# Fitting a nanobody to a molybdenum cofactor cytidylyltransferase

A phenylalanine, the second of two in a row, ends the target chain and gives the binding site an aromatic edge. The target is molybdenum cofactor cytidylyltransferase from Cytophagales, and the binder is a nanobody. Every structure and binding outcome here is predicted rather than measured.

Target sequence: MGLAAIVLAAGASTRMGQAKQLMMIQDEPMINRVFNLIEPLSFPIVFCVTGAHHKRICEVIPDEVGVIHNKRWSTGLGGSIQIGINHVMDRKEIDGVFLFLSDQPFILTSDLKKMVELYSANPDSCIASSYGGVPGVPAIIPRRYFSSLSKLEGSTGAKSMMTQTETNLVLFQHSRELVDIDTIEDYHSAIHFF

Starting nanobody: EVQLVESGGGLVQPGGSLRLSCAASGRIFRINAMGWYRQAPGKGRELVAGIRTSSGSTGYADSVKGRFTISRDNAKNTLYLQMNSLRPEDTAVYYCAFEIELTYNGIQYKKVYWGQGTLVTVSS

A model of the two together, with the target as the first chain:
């Protein structure tokens, strides 16, 4: 089962005058901690979709990580996902993608391994991280949904596709609480409506 | 594999009633939540009503409160939606959904199963 890992790092998100994904955690850029935690999963393809901070990200990430520059990063996350999917669309050995954000350095590798194991048992399903019952990234998206991802526009993310009635969905609860302020307002739109 | 089958849709005049059923088949260990959604042509999917099995609590969209009633039969793993005082704006494909708790190799997870949908048309 071949998964391409896509780290989404195109946004201009700043904190204290710095790109959030480049802020240091114990003498290491945040985005590099994300690459370190996914490295043991040995994905056949690992790449980063860059944008606002393209040059600085290229200077710090491991040389073996592929880079795709989204020059239209200001139009939103949907375009970055679309570009990532288009990069792997024609690679028949890839049967799904594992999407990651560049600013979640505290996810456990052991939890990601469990998500891959669930995907092996549910190869036709999206395996999503649960944010209070609402699906989010990190998420495994099977190839059968690549065309839906390739049509994403503007600020829409993978969540909008994962919540469609025709989408097979598995929710995985990480052993650490994941915090994503953008998903809190969406808790009321999912099957988990109580 | 768990399968959900909706029934009870059809054509009804405004002010009429319909009762939708959603029967679950397959091996079901534990149902966490159940609900009805609908999708009108050209519109997004919206929640209509839901039941949380742990608390027994129910919830309804404002547009259907007082007119629709969700209920279930635990012995048959069947979910119902009684729809009274139907209006043309209730016209949609209605879907049931079950959120089921599962385990694989000691990994606990939840999976949402959807039915194929049943069409409700409210028209004179």
């Amino acid at each position: 089962m071949g998964l391409a890992a896509i780290v989404l790092a195109a946004g201009a998100s700043t904190r204290m005058g710095q790109a959030k994904q480049l802020m240091m955690i114990q003498d290491e850029p945040m985005i590099n901690r994300v690459f370190n935690l996914i490295e043991p999963l040995s994905f056949p393809i690992v790449f980063c979709v860059t944008g606002a901070h393209h040059k600085r990200i290229c200077e710090v990430i491991p040389d073996e990580v592929g880079v795709i520059h989204n020059k239209r990063w200001s139009t939103g996350l949907g375009g970055s996902i679309q570009i990532g999917i288009n990069h792997v669309m024609d690679r028949k050995e890839i049967d799904g993608v594992f999407l990651f954000l560049s600013d979640q350095p505290f996810i456990l590798t052991s939890d990601l391994k469990k998500m891959v194991e669930l995907y092996s048992a549910n190869p036709d399903s999206c395996i999503a991280s649960s944010y209070g019952g609402v699906p989010g990234v990190p998420a495994i998206i099977p190839r059968r949904y690549f065309s839906s991802l390739s049509k994403l526009e503007g600020s829409t993310g993978a969540k909008s596709m994962m919540t469609q009635t025709e989408t097979n969905l598995v929710l995985f609860q990480h052993s650490r609480e994941l915090v994503d302020i953008d998903t809190i307002e969406d808790y009321h739109s999912a099957i988990h409506f109580f | 594999e768990v399968q959900l089958v909706e029934s009870g849709g059809g054509l009804v005049q405004p002010g009429g009633s319909l009762r939708l059923s959603c029967a679950a088949s397959g091996r079901i260990f534990r149902i966490n939540a159940m609900g009805w959604y609908r999708q009108a042509p050209g519109k997004g999917r919206e929640l209509v009503a839901g039941i949380r099995t742990s608390s027994g609590s129910t919830g309804y969209a404002d547009s259907v409160k007082g007119r629709f009633t969700i209920s279930r039969d635990n012995a048959k793993n069947t979910l119902y939606l009684q729809m009274n005082s139907l209006r043309p704006e209730d016209t949609a494909v209605y879907y049931c959904a079950f959120e089921i708790e599962l385990t694989y190799n000691g990994i606990q997870y939840k999976k949402v199963y959807w039915g194929q949908g049943t069409l409700v048309t409210v028209s004179s």

Numbering is sequential along each chain, with no antibody scheme. The starting nanobody lays its CDR3 loop against a target helix and strand, while its framework and CDR2 reach the target's tail. Each mutant carries swaps in the nanobody and is compared with the parent sequence, the best design so far, which only a better mutant replaces.

## R52I+S57A+E99K+Q108E

Does R52I+S57A+E99K+Q108E improve predicted binding? No, it makes it much worse. In the parent, R52 in CDR2 rests against target F194, while S57, E99 and Q108 only graze the target. The mutant has no reliable bound arrangement. Three swaps alter charge at once, and none can be singled out.

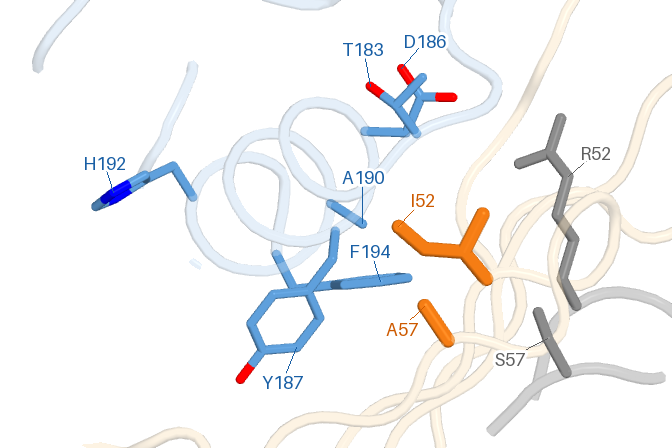
R52I and S57A near target H192 and F194, with old side chains gray, new ones orange and target residues blue. Only one of the repeated predictions is pictured each time, with dashes for its possible hydrogen bonds; some don't hold up in repeat predictions, and the text doesn't count them.

## I107N

What would you expect from I107N? Expect far weaker binding. I107 in CDR3 nestles among target K114, E117, L118 and F172. With polar asparagine there, no convincing complex forms, probably because the leucine and phenylalanine need a hydrophobic partner.

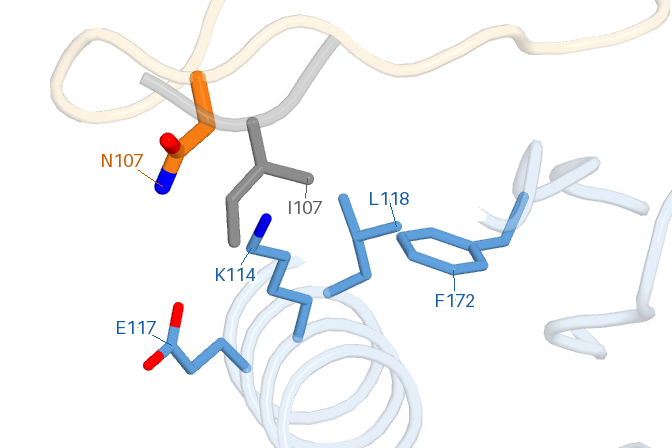
I107N beside target K114, E117, L118 and F172.

## A33V+T53A+G59N+E99Q

Is A33V+T53A+G59N+E99Q a stronger binder than the parent sequence? Yes, it is predicted to be stronger, and it becomes the parent. Position 99 in CDR3 loses its charge and now brushes target G133 and L171 instead of L171 and I191. The other new residues make no lasting contact. The nanobody shifts, taking R52 off target F194. Removing the charge may help, but no swap is tested alone.

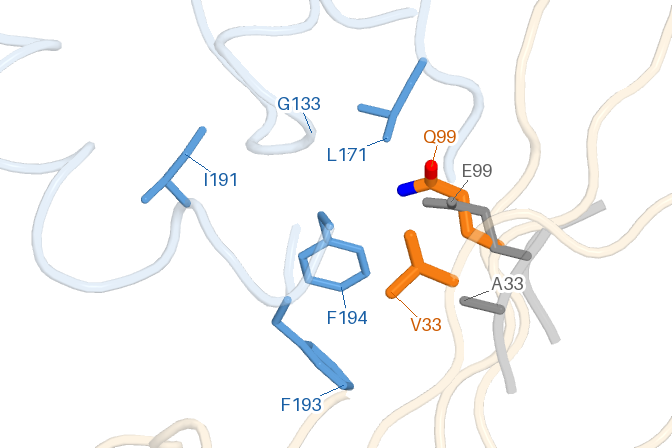
E99Q and A33V with target G133, L171, I191, F193 and F194.

## I107V

Does I107V improve modelled binding? No, it makes it far worse. Valine stays hydrophobic but is one carbon smaller, and the nanobody can no longer be placed with confidence. The patch around target L118 and F172 seems to need isoleucine's reach as well as its greasiness.

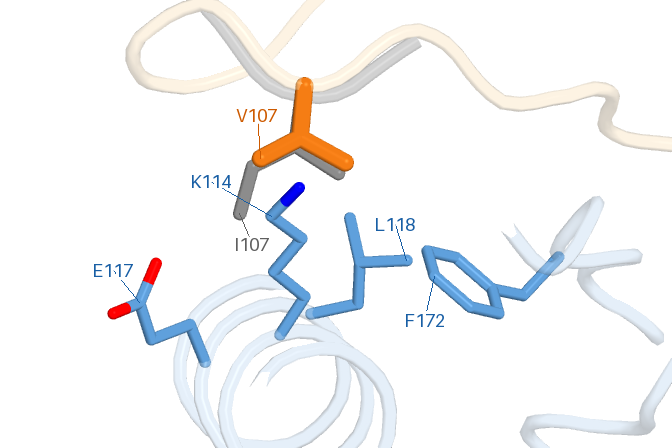
I107V beside target K114, E117, L118 and F172.

## N59Y+V112A

What should happen with N59Y+V112A? Expect weaker binding. A112 in CDR3 keeps the backbone hydrogen bond to target L169 but loses valine's packing against L169 and L171. The nanobody shifts and Y59 gains contact with target H192, which may be too little to repay that loss.

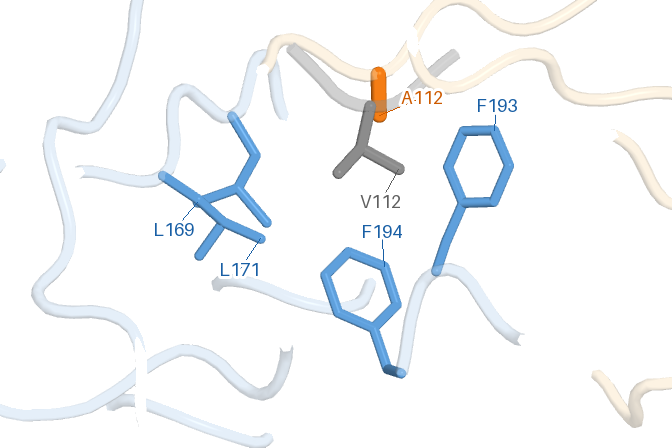
V112A with target L169, L171, F193 and F194.

## G50H+N59Y

Is G50H+N59Y a stronger binder than the parent sequence? No, it is computed to be weaker. Neither CDR2 position holds a steady contact with the target before or after, so the contacts leave this result unexplained.

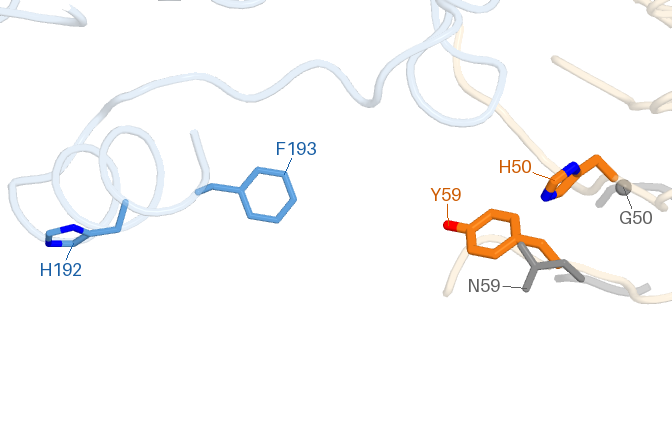
G50H+N59Y near target H192 and F193.

## V33Q+K110D

Does V33Q+K110D improve predicted binding? Yes, and both swaps are carried forward. Q33 in CDR1 just reaches target G132 and G133, where valine has no stable contact. D110 in CDR3 reverses a charge while keeping the backbone bond to target L171. As the nanobody resettles, R45 gains a hydrogen bond to target T165, and R52 to the backbone of target G132. Either swap could contribute.

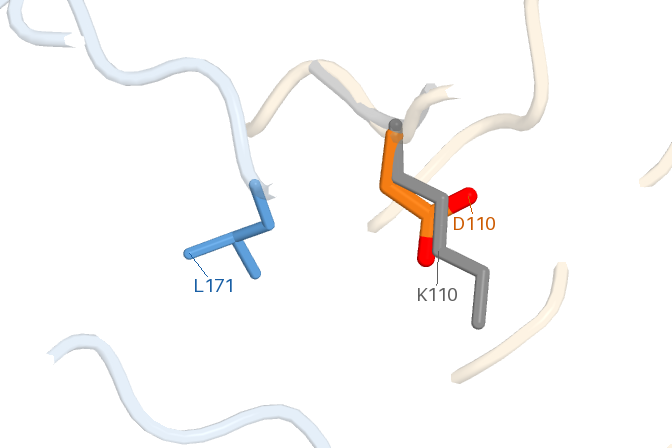
K110D beside target L171.

## D110S

What would you expect from D110S? Expect much weaker binding. Serine keeps the same backbone bond to target L171, so the contacts do not account for the drop. Aspartate's charge may matter, perhaps by steadying the loop.

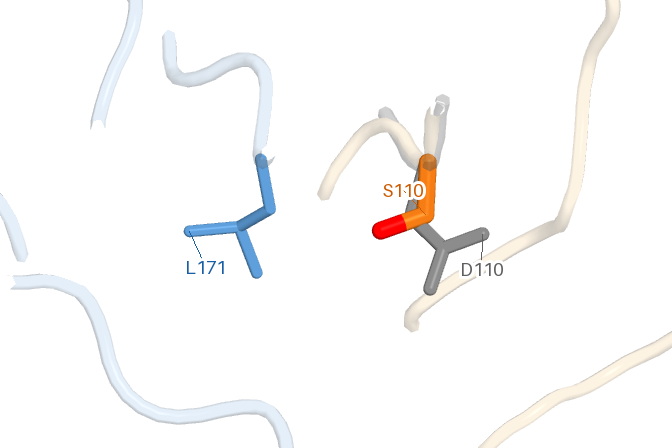
D110S beside target L171.

## Q33A+Q99E+L102E+D110S

Does Q33A+Q99E+L102E+D110S bind more strongly than the parent sequence? No, the prediction is weaker binding. In this parent, Q99 hydrogen-bonds to the backbone of target G133. Glutamate, which lacks the amide's donor group, loses that bond and lies against target L171. A33 gives up a light touch on the target's glycines, and position 102 has no steady contact either way. D110S, harmful alone, further clouds the blame.

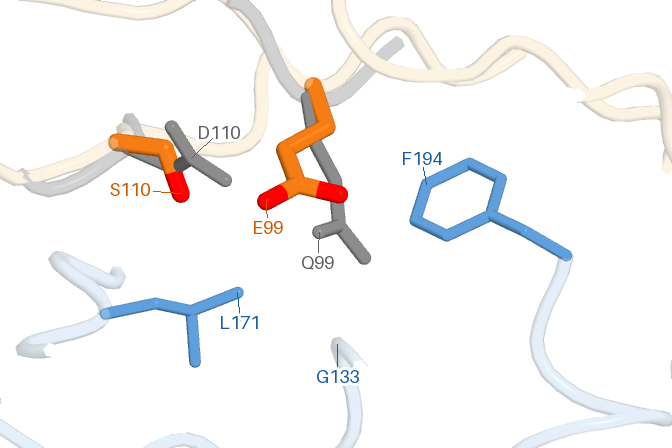
Q99E and D110S with target G133, L171 and F194.

## R52S+K111T

Does R52S+K111T improve computed binding? No, it makes it far worse. The parent's R52 bonds to and leans on target G132, while K111 in CDR3 only skims target L169. No dependable complex emerges for the mutant. Serine may be too small at 52, though K111T could also be responsible.

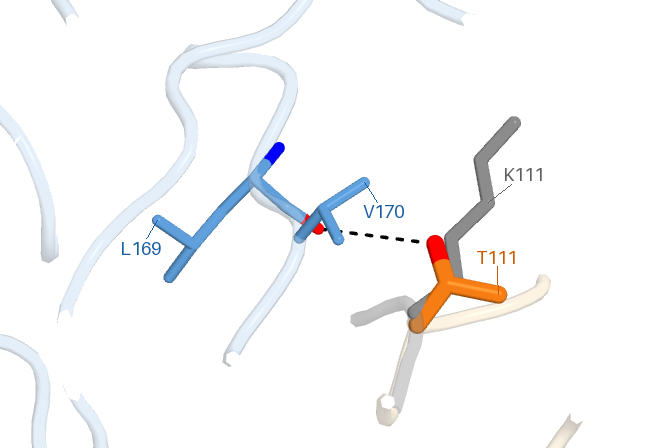
K111T beside target L169 and V170.

## Q33A+Q99E+L102D+D110S

What should Q33A+Q99E+L102D+D110S do? Expect weaker binding. Aspartate at 102, like glutamate, finds no lasting partner. Positions 33 and 99 again lose touch with target G133, while S110 keeps its backbone bond. Shortening the acid at 102 does not rescue this combination.

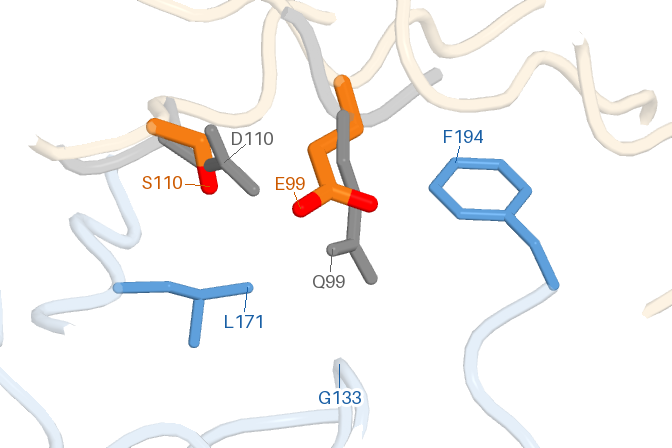
Q99E and D110S near target G133, L171 and F194.

## R52I

Is R52I a stronger binder than the parent sequence? Yes, it is modelled as stronger and becomes the new parent. Position 52 trades its hydrogen bond to target G132 for packing against target F193, and covering that aromatic ring is plausibly worth more. The same swap appears in the first mutant, so a poor combination on one parent need not condemn each of its parts.

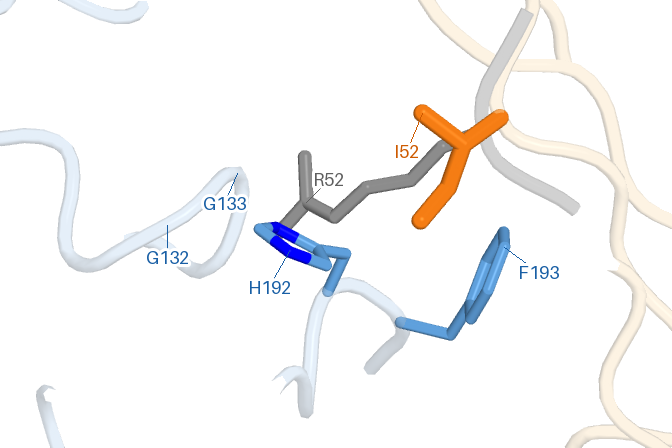
R52I with target G132, G133, H192 and F193.

## I52L+Y104N

Does I52L+Y104N improve predicted binding? No, it makes it much worse. Y104 in CDR3 spreads its ring over target E117, L118 and A121, a helix surface that small, polar asparagine probably cannot cover. Leucine also reshapes the side chain facing target F193. The mutant has no trustworthy placement, and either swap could be the cause.

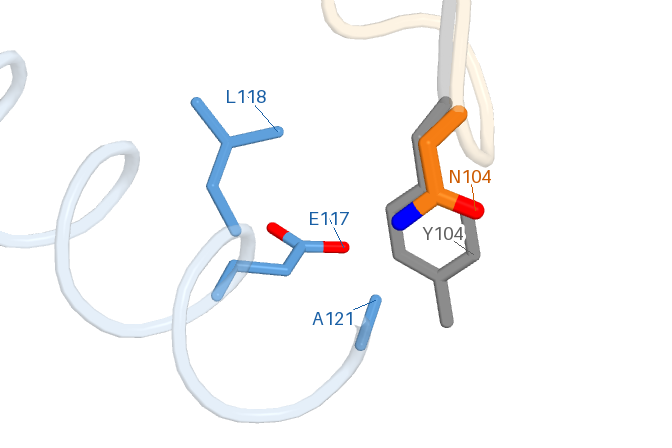
Y104N beside target E117, L118 and A121.

## I52R+Q99E

What would you expect from I52R+Q99E? Expect far weaker binding. Arginine leaves target F193 and only grazes G132, while glutamate loses the bond to target G133. V112 also stops packing against target L169 and L171. The loss exceeds the earlier gain from R52I, suggesting that Q99E adds its own cost.

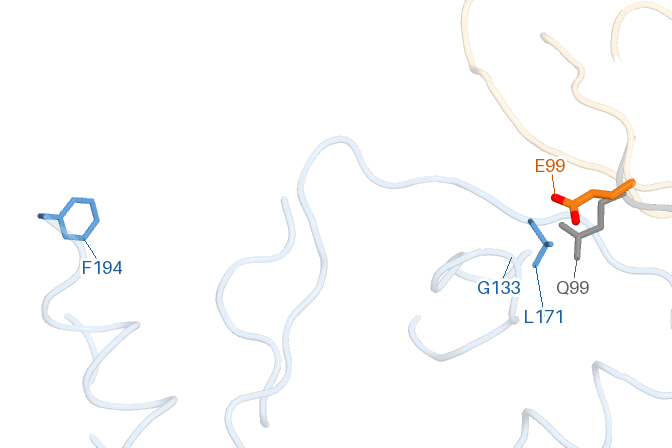
Q99E with target G133, L171 and F194.

## D110S with I52 in place

Is the D110S mutant stronger than the parent sequence now that I52 is present? No, it is predicted to be weaker. The backbone bond to target L171 survives, but V112 loses its packing on that leucine, and Y37 gains a bond to the backbone of target F194. Aspartate thus beats serine on two different parents.

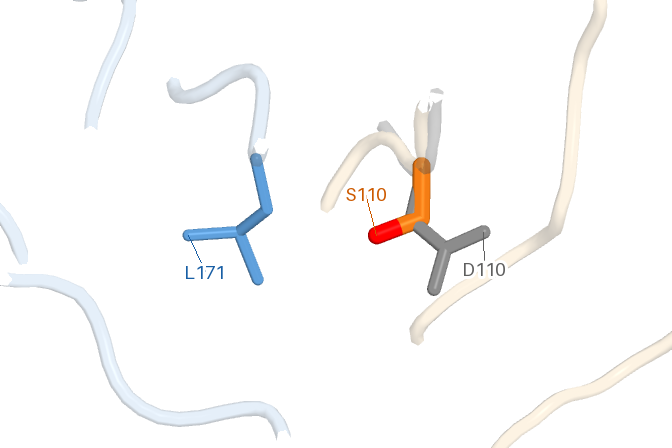
D110S next to target L171.

## Q33V

Does Q33V improve modelled binding? No, it makes it worse. Glutamine lightly touches target G132, G133, H192 and F193, whereas the shorter valine holds no steady contact. This lone reversal suggests that even glancing contacts from a long polar side chain are useful here.

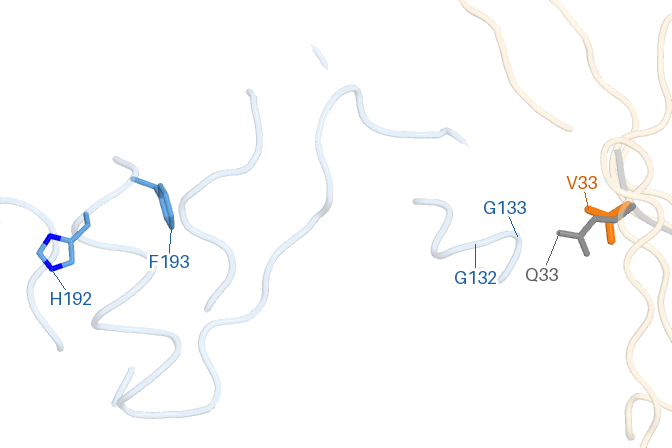
Q33V with target G132, G133, H192 and F193.

## L102F+V112R

What should happen with L102F+V112R? Expect weaker binding. R112 keeps its contacts with target L169, reaches T163 and bonds to the backbone of M162, but leaves L171. The nanobody's R45 meanwhile trades its bond to target T163 for one to T165, and F102 finds no stable partner. Losing valine's fit may outweigh the additions, although L102F is not separately tested.

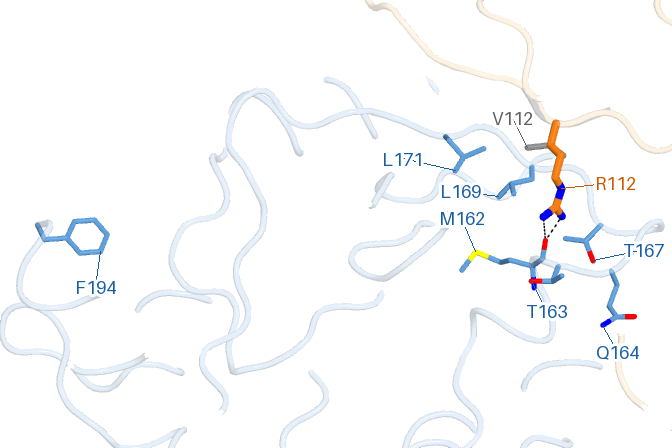
V112R with target residues including M162, T163, L169 and L171.

## What this target wants from a binder

The best design overall is the parent produced by R52I, which carries A33Q+R52I+T53A+G59N+E99Q+K110D relative to the start. Its predicted binding is far better than the starting nanobody's, with moderate confidence in the interface.

Final nanobody: EVQLVESGGGLVQPGGSLRLSCAASGRIFRINQMGWYRQAPGKGRELVAGIIASSGSTNYADSVKGRFTISRDNAKNTLYLQMNSLRPEDTAVYYCAFQIELTYNGIQYDKVYWGQGTLVTVSS

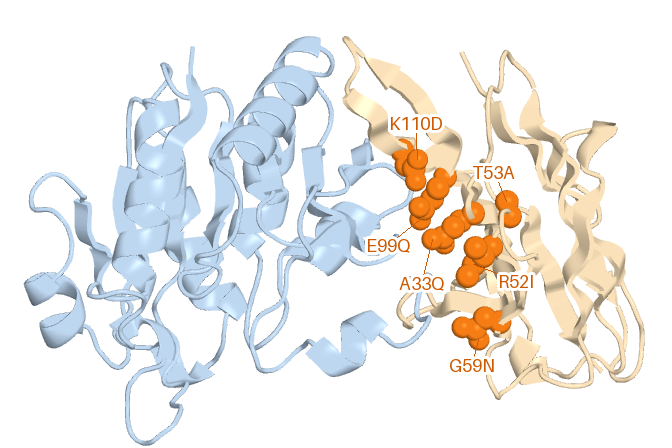
The final complex, with the target pale blue, the nanobody pale orange and side chains that differ from the start as orange spheres.

The predictions favor a CDR3 that covers the hydrophobic surface around target L118. Isoleucine at 107 is the clearest need, flanked by the aromatic rings of Y104 and Y109. Binder positions 110 and 112 pair backbone to backbone with target L171 and L169, with aspartate preferred at 110 and, judging from combined swaps, valine at 112.

They also favor isoleucine over arginine at 52, against target F193, and neutral glutamines at 33 and probably 99, facing the target's glycine loop. Framework residues Y37, R45, L47, Y95 and W114 meet the target's tail and the region around its T165, though they go untested.

The swaps to avoid, on these predictions, are a smaller or polar residue at 107, serine at 110 and valine at 33. Charge at 99, asparagine at 104 and tyrosine at 59 also look unfavorable, but that evidence comes only from mutants with several swaps.